Student: The target is a DUF5615 domain-containing protein: MKLGEVRSDSSKLIAFFDSSIPRHMFFSVNRRLKMIGYRGVWAPASPVGGAASLDEAAEYCSKRGIPVIVTMRRRAMGLRELHGVKVIYLDKRARRSTNKVIARIFEVLRHES

The starting minibinder is: DKKKLFKILLKLFKKLFPKDAKDIFKELDEAEKSSSEELEEALSVLLIFLLHHPNFKKELKKASPEDAKIVEKYIKEFQ

Folding the sequences together gives this model.
């Protein structure tokens, strides 16, 4: 999909949270994203499913124009990008900090502009 | 210094996001009392929210010149 073919609200769906992200953490972050006109999607509640690999998630995001994957999978440690999609690795400490996750998402997005 | 900035941004946040602030106010307030890293993260989040609000600049102009100067300095550093 070309960048210009994404709907005018592509800035609204900005992050994919894989199954390593606890449900309560996804909802906490997503509530805040919605306050400013964005949202995320959580793998277990998505067409790709909770069993999706990181590669499958990145392929899905690339096709849908989702710019960021958020994951706690150790495979993502040190990984910045997969299939053109930015990857944010969260360690156990970040798991409890909604602010850290939001700050990281927008830090990554700022560097793209 | 940064605690003063936090109080200014939080006041503006409560004014501009009154319906939403109650849900996250406790979490933001706890971040002020935590490590300097957690304070920086909370400041970043507050600024992100404020910059997305159409009336932020207008409300900032209503703040004292001293407070407005502090916020404008932080915006420049935030990029």

Tutor: Every structure and binding effect discussed here is computed rather than measured.

Student: The first trial is F49V. Binder Phe49, in helix 4, rests against target Arg32, Met35 and Ile36. Is the variant predicted to lose affinity?

Tutor: Yes, a great deal. The binder can no longer be placed reliably on the target. Valine is probably too short to cover the greasy patch beneath the ring.

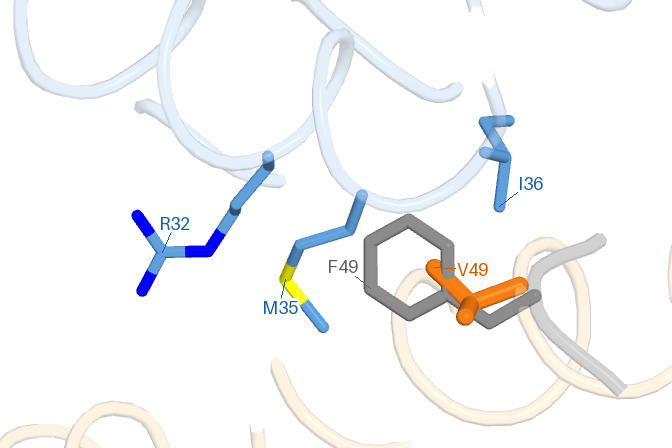
F49V is shown with the old side chain gray, the new one orange, and target Arg32, Met35 and Ile36 blue. Each close-up shows one of several predicted models, with close polar atoms joined by dashes; the text goes by what most predictions agree on, which may be fewer bonds.

Student: A42R replaces a helix 4 alanine that grazes target Asn99. Is its predicted binding worse than the baseline's?

Tutor: Yes, far worse, and no dependable binding arrangement emerges. A long, positive side chain may be unwelcome so near target Lys100.

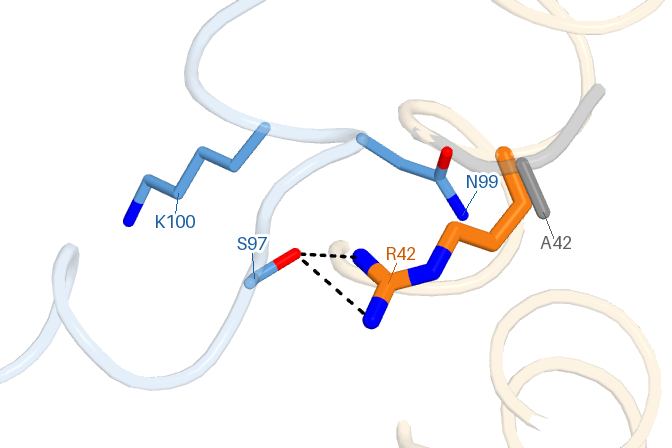
A42R is shown with target Ser97, Asn99 and Lys100.

Student: Binder Asp23, in helix 2, forms a salt bridge with target Arg31. With D23Y, would you expect a stronger or weaker binder?

Tutor: Weaker, with its placement now uncertain. Neutral tyrosine cannot keep the charge pairing, which is the likely cost.

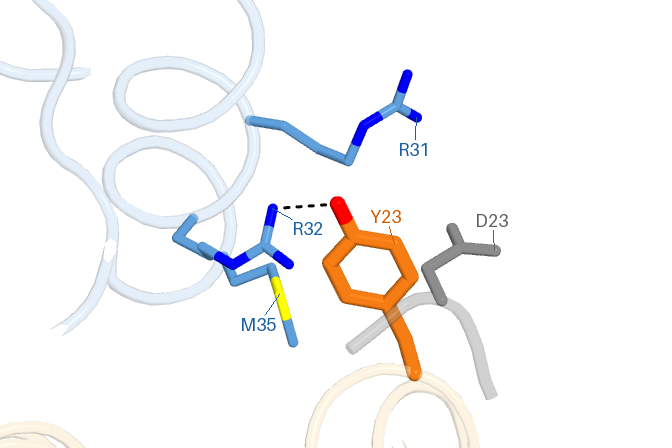
D23Y is shown with target Arg31, Arg32 and Met35.

Student: Binder Val45, in helix 4, nestles against target Asn99 and Ile102. Does V45L lose predicted affinity?

Tutor: Yes, it does. Leucine meets the same residues, so the contacts alone don't explain it; perhaps the extra bulk fits poorly.

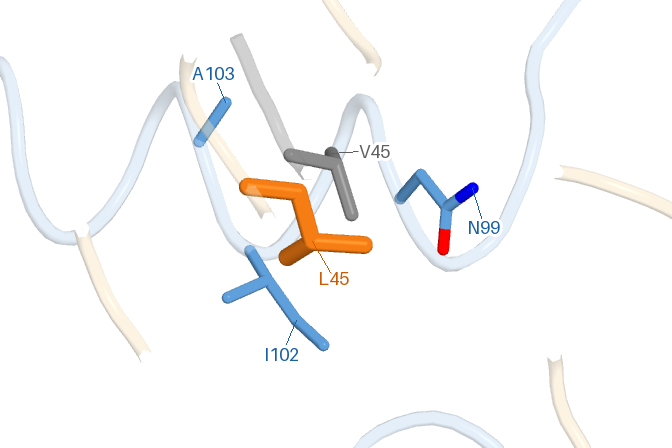
V45L is shown with target Asn99, Ile102 and Ala103.

Student: D20I changes a helix 2 aspartate lying against target Met35. Is it modelled to bind worse than the baseline?

Tutor: Yes, far worse, with no trustworthy bound position. Although isoleucine seems a natural partner for methionine, aspartate may help the binder's helix begin after the loop.

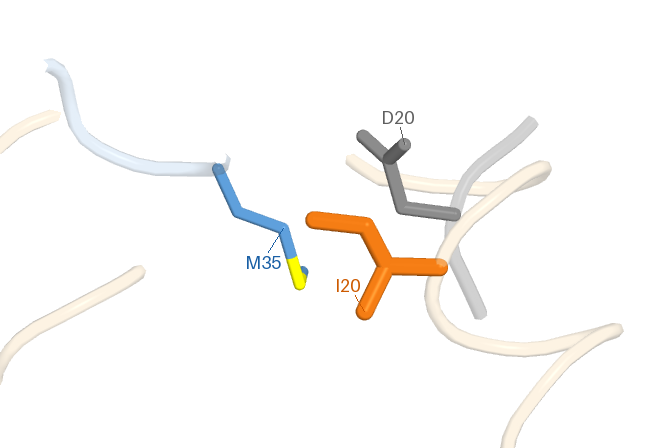
D20I is laid onto the earlier design's pose, beside target Met35.

Student: Binder Phe17, in a loop, contacts target Met35 and Ile36, while Ser44, in its helix 4, brushes target Ala103. Would you predict F17Y+S44E to be stronger or weaker?

Tutor: Stronger, and both substitutions enter the baseline. Tyr17 keeps the ring's partners, and Glu44 settles against Ala103. Binder Glu37, Glu38 and Glu41 gain salt bridges to target Arg95, with Glu37 leaving target Lys100. Better charge pairing may help, but neither substitution can be credited alone.

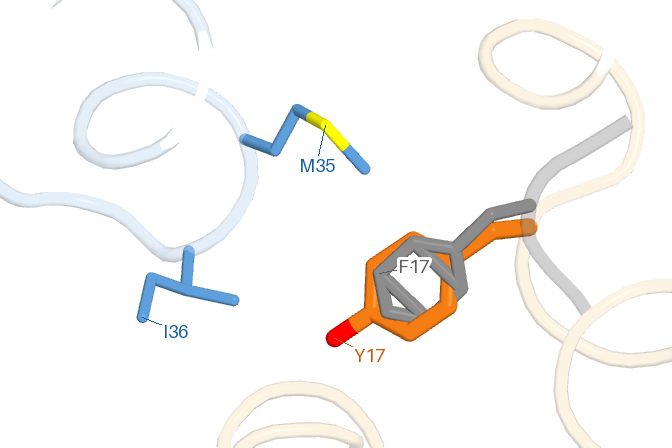
F17Y is shown with target Met35 and Ile36.

Student: Binder Phe78, in helix 6, leans on target Arg110. Is F78Y expected to lose affinity?

Tutor: No, it gains predicted affinity and is carried forward. Tyrosine still leans on Arg110 and adds hydrogen bonding to it, including through backbone. A ring that also carries a hydroxyl seems well suited here.

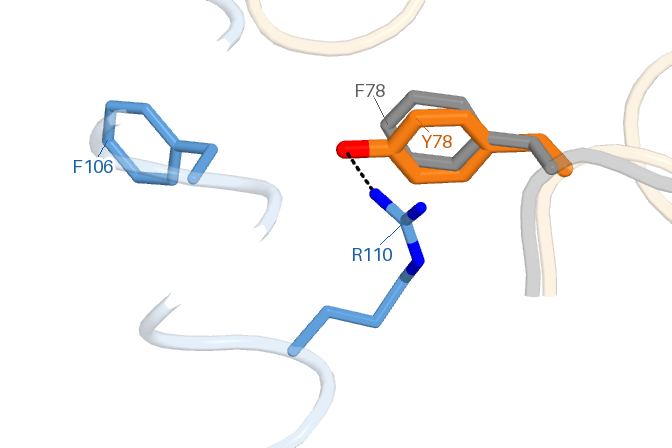
F78Y is shown with target Phe106 and Arg110.

Student: F13Y+Y78W replaces that tyrosine along with binder Phe13, which touches target Met35 from helix 1. Is computed binding worse than the baseline's?

Tutor: Yes, worse. Tyr13 trades Met35 for a hydrogen bond to target Arg32. Trp78 keeps the packing and backbone bond with Arg110 but loses the other hydrogen bonding. Binder Glu41 regains a salt bridge to target Lys100, yet binder Glu27 loses its bridge to Arg32, as do Glu37 and Glu38 to target Arg95. Either substitution could be responsible.

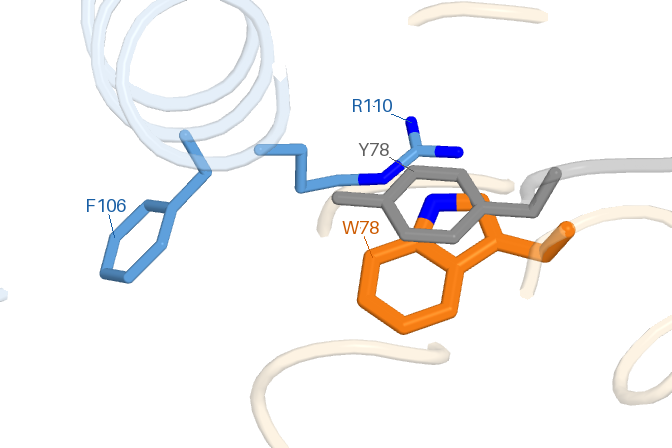
Y78W is shown with target Phe106 and Arg110.

Student: Back at binder Ala42, just within reach of target Asn99, would you expect A42F to bind more strongly or more weakly?

Tutor: More weakly. The ring makes scarcely any contact with Asn99, while binder Glu41 and Glu44 lose their packing against target Asn99 and Ala103, respectively. Its bulk may nudge helix 4 out of position.

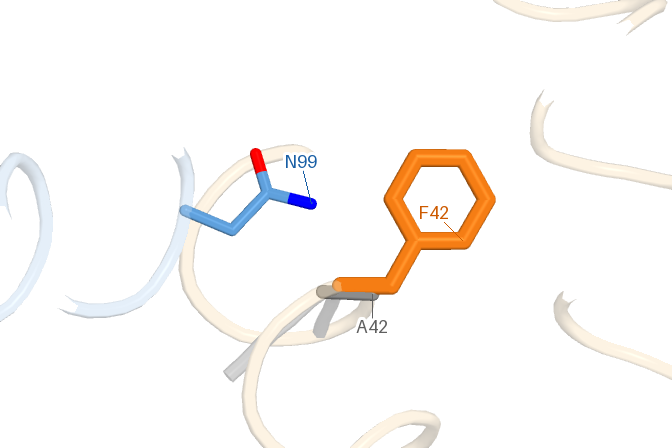
A42F is shown with target Asn99.

Student: V45I changes the binder valine beside target Asn99 and Ile102. Does predicted affinity fall?

Tutor: Yes, sharply. Those contacts persist, but binder Phe13 leaves target Met35, and binder Glu37 and Glu38 lose their bridges to target Arg95. Together with the leucine result, this suggests a space sized for valine.

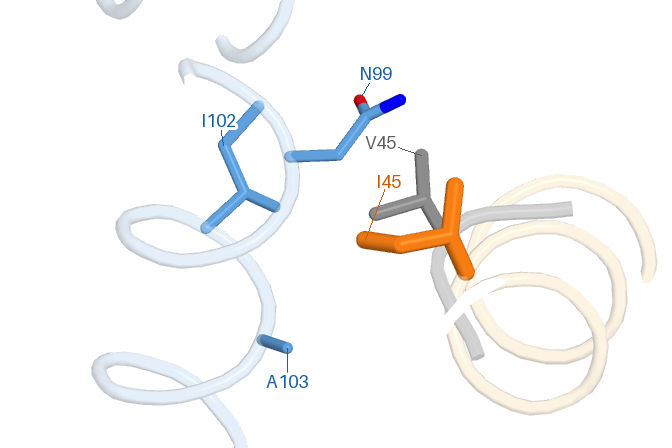
V45I is shown with target Asn99, Ile102 and Ala103.

Student: Binder Glu38, in helix 4, lies along target Arg95 and pairs with its charge. Is E38D predicted to bind worse than the baseline?

Tutor: Yes, worse. Aspartate keeps the salt bridge but not the packing, and binder His52 picks up a contact with target Gly4. Length apparently matters as well as charge.

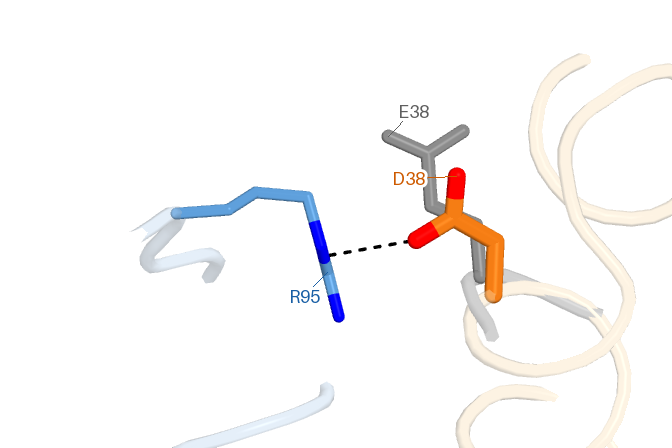
E38D is shown with target Arg95.

Student: Y78I removes the binder tyrosine that packs and hydrogen-bonds with target Arg110. Is the modelled binder stronger or weaker?

Tutor: Much weaker. Isoleucine hardly reaches Arg110, presumably because it offers neither a broad ring nor a hydroxyl.

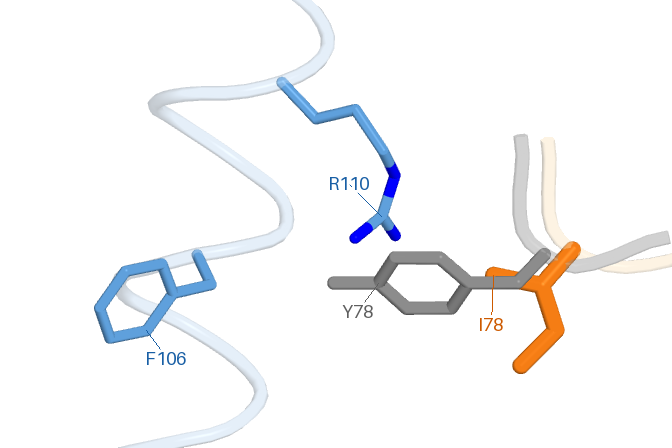
Y78I is shown with target Phe106 and Arg110.

Student: Binder Glu41, in helix 4, bridges to target Arg95, hydrogen-bonds to target Ser97, and touches target Asn99 and Lys100. Does E41R lose computed affinity?

Tutor: Yes, affinity is predicted to drop. Arginine retains only the Asn99 and Lys100 contacts, and binder Glu37 and Glu38 also lose their Arg95 bridges. This basic patch probably repels the reversed charge.

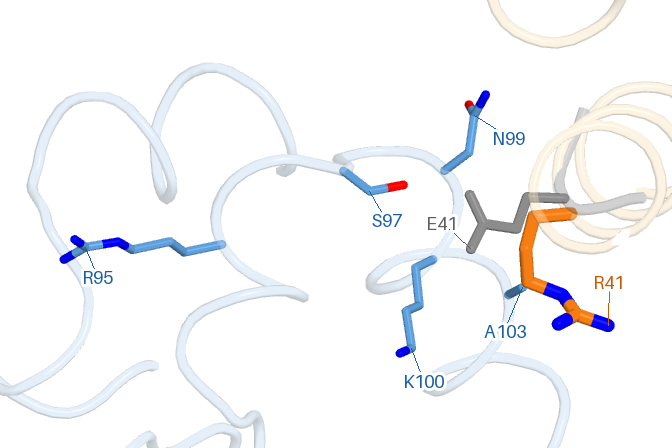
E41R is shown with target Arg95, Ser97, Asn99 and Lys100.

Student: Binder Glu37, also in helix 4, rests on target Arg95 and forms a salt bridge with it. Is E37G expected to bind worse than the baseline?

Tutor: Yes, worse. Glycine makes no lasting contact with the target. Losing the charge likely hurts, and glycine may also loosen the helix.

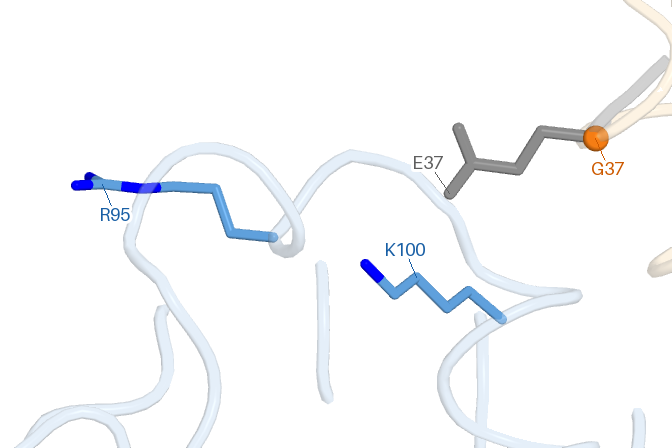
E37G is shown with target Arg95 and Lys100.

Student: The binder's loop residue Tyr17 touches target Met35, and its Ile24, in helix 2, touches target Arg32 and Met35. Would you predict Y17L+I24M to be stronger or weaker?

Tutor: Weaker. Met24 keeps both partners, but the binder shifts: Leu17 meets target Leu3 instead, and binder Phe13 and Asp20 come off Met35. Uncovering that methionine may be the cost, though the substitutions' effects can't be separated.

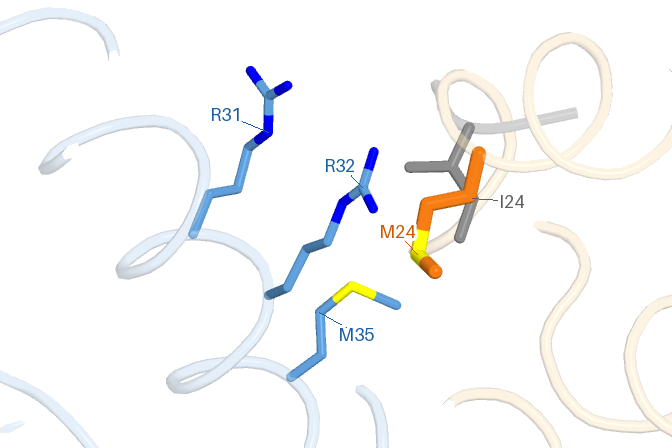
I24M is shown with target Arg31, Arg32 and Met35.

Student: Binder Glu44 sits against target Ala103. Does E44P lose predicted affinity?

Tutor: Yes, heavily. Proline only skims Ala103, and although binder Val45 now reaches that residue, binder Glu37, Glu38 and Glu41 all lose their bridges to target Arg95. Proline lacks the backbone hydrogen that a helix relies on, so it probably distorts helix 4.

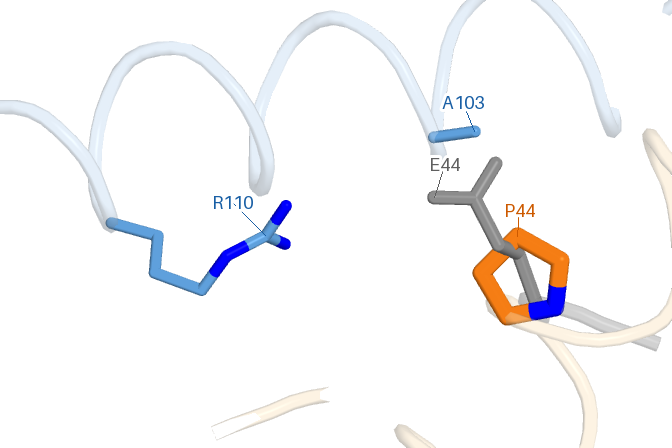
E44P is shown with target Ala103 and Arg110.

Student: A42I again replaces the binder alanine that grazes target Asn99. Is its predicted binding worse than the baseline's?

Tutor: No, it's better, and it becomes the baseline. Ile42 itself still only grazes Asn99. Elsewhere, binder Ile24 gains a backbone hydrogen bond to target Arg32, and binder Phe25 settles onto target Arg32 and Met35, while binder Phe13 leaves Met35 and binder Glu37 loses its bridge to target Arg95. Isoleucine may adjust the binder's own packing in a way that the larger arginine and phenylalanine cannot.

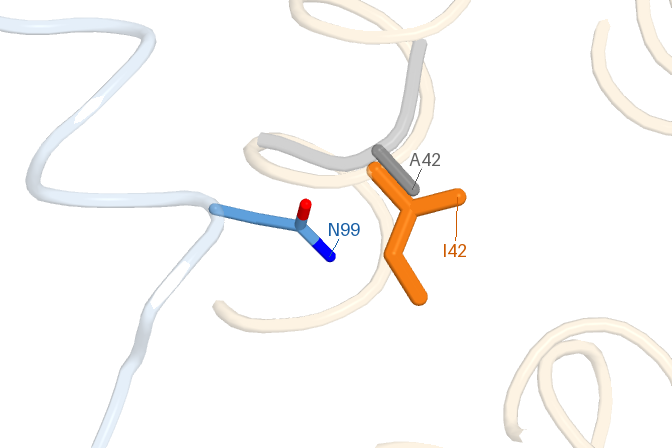
A42I is shown with target Asn99.

Student: Which design comes out best overall?

Tutor: The one carrying F17Y+A42I+S44E+F78Y, which is predicted to bind far better than the start, with a confidently modelled interface: DKKKLFKILLKLFKKLYPKDAKDIFKELDEAEKSSSEELEEILEVLLIFLLHHPNFKKELKKASPEDAKIVEKYIKEYQ

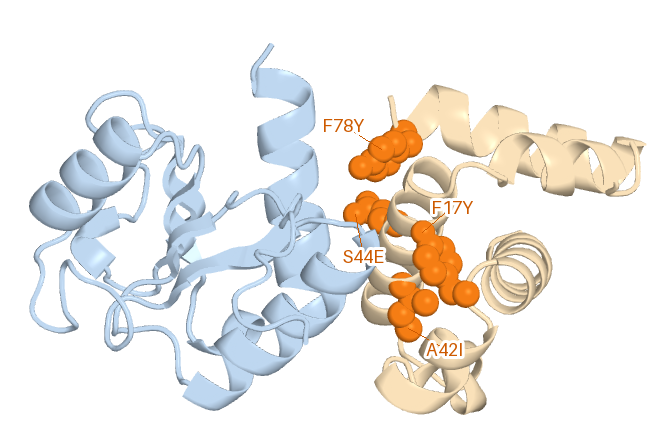
The final complex is shown with the target pale blue, the binder pale orange and the substituted side chains as orange spheres.

Student: So what does this target want from a binder?

Tutor: The predictions favor broad cover over target Arg32, Met35 and Ile36, with a large ring at binder position 49, supported by binder Tyr17, Ile24 and Phe25. Along binder helix 4, they favor valine at 45 and isoleucine at 42. Binder Ile48 against target Phe106 and binder His52 bonded to target Tyr38 also line the interface, though neither is varied. At binder position 78, tyrosine suits target Arg110 best among the residues tried.

They also favor acidic side chains facing the target's basic ones: binder Glu37, Glu38 and Glu41 near target Arg95 and Lys100, and binder Glu27 at target Arg32. The exact pairings shift, and Arg95 is not among the final design's main contacts. Binder Asp20, Asp23 and Glu44 appear worth keeping too.

On the binder, the predictions argue against shrinking the rings at 49 or 78, enlarging 45, placing arginine or phenylalanine at 42, removing or reversing the acidic charges tested, shortening Glu38, and putting proline inside helix 4.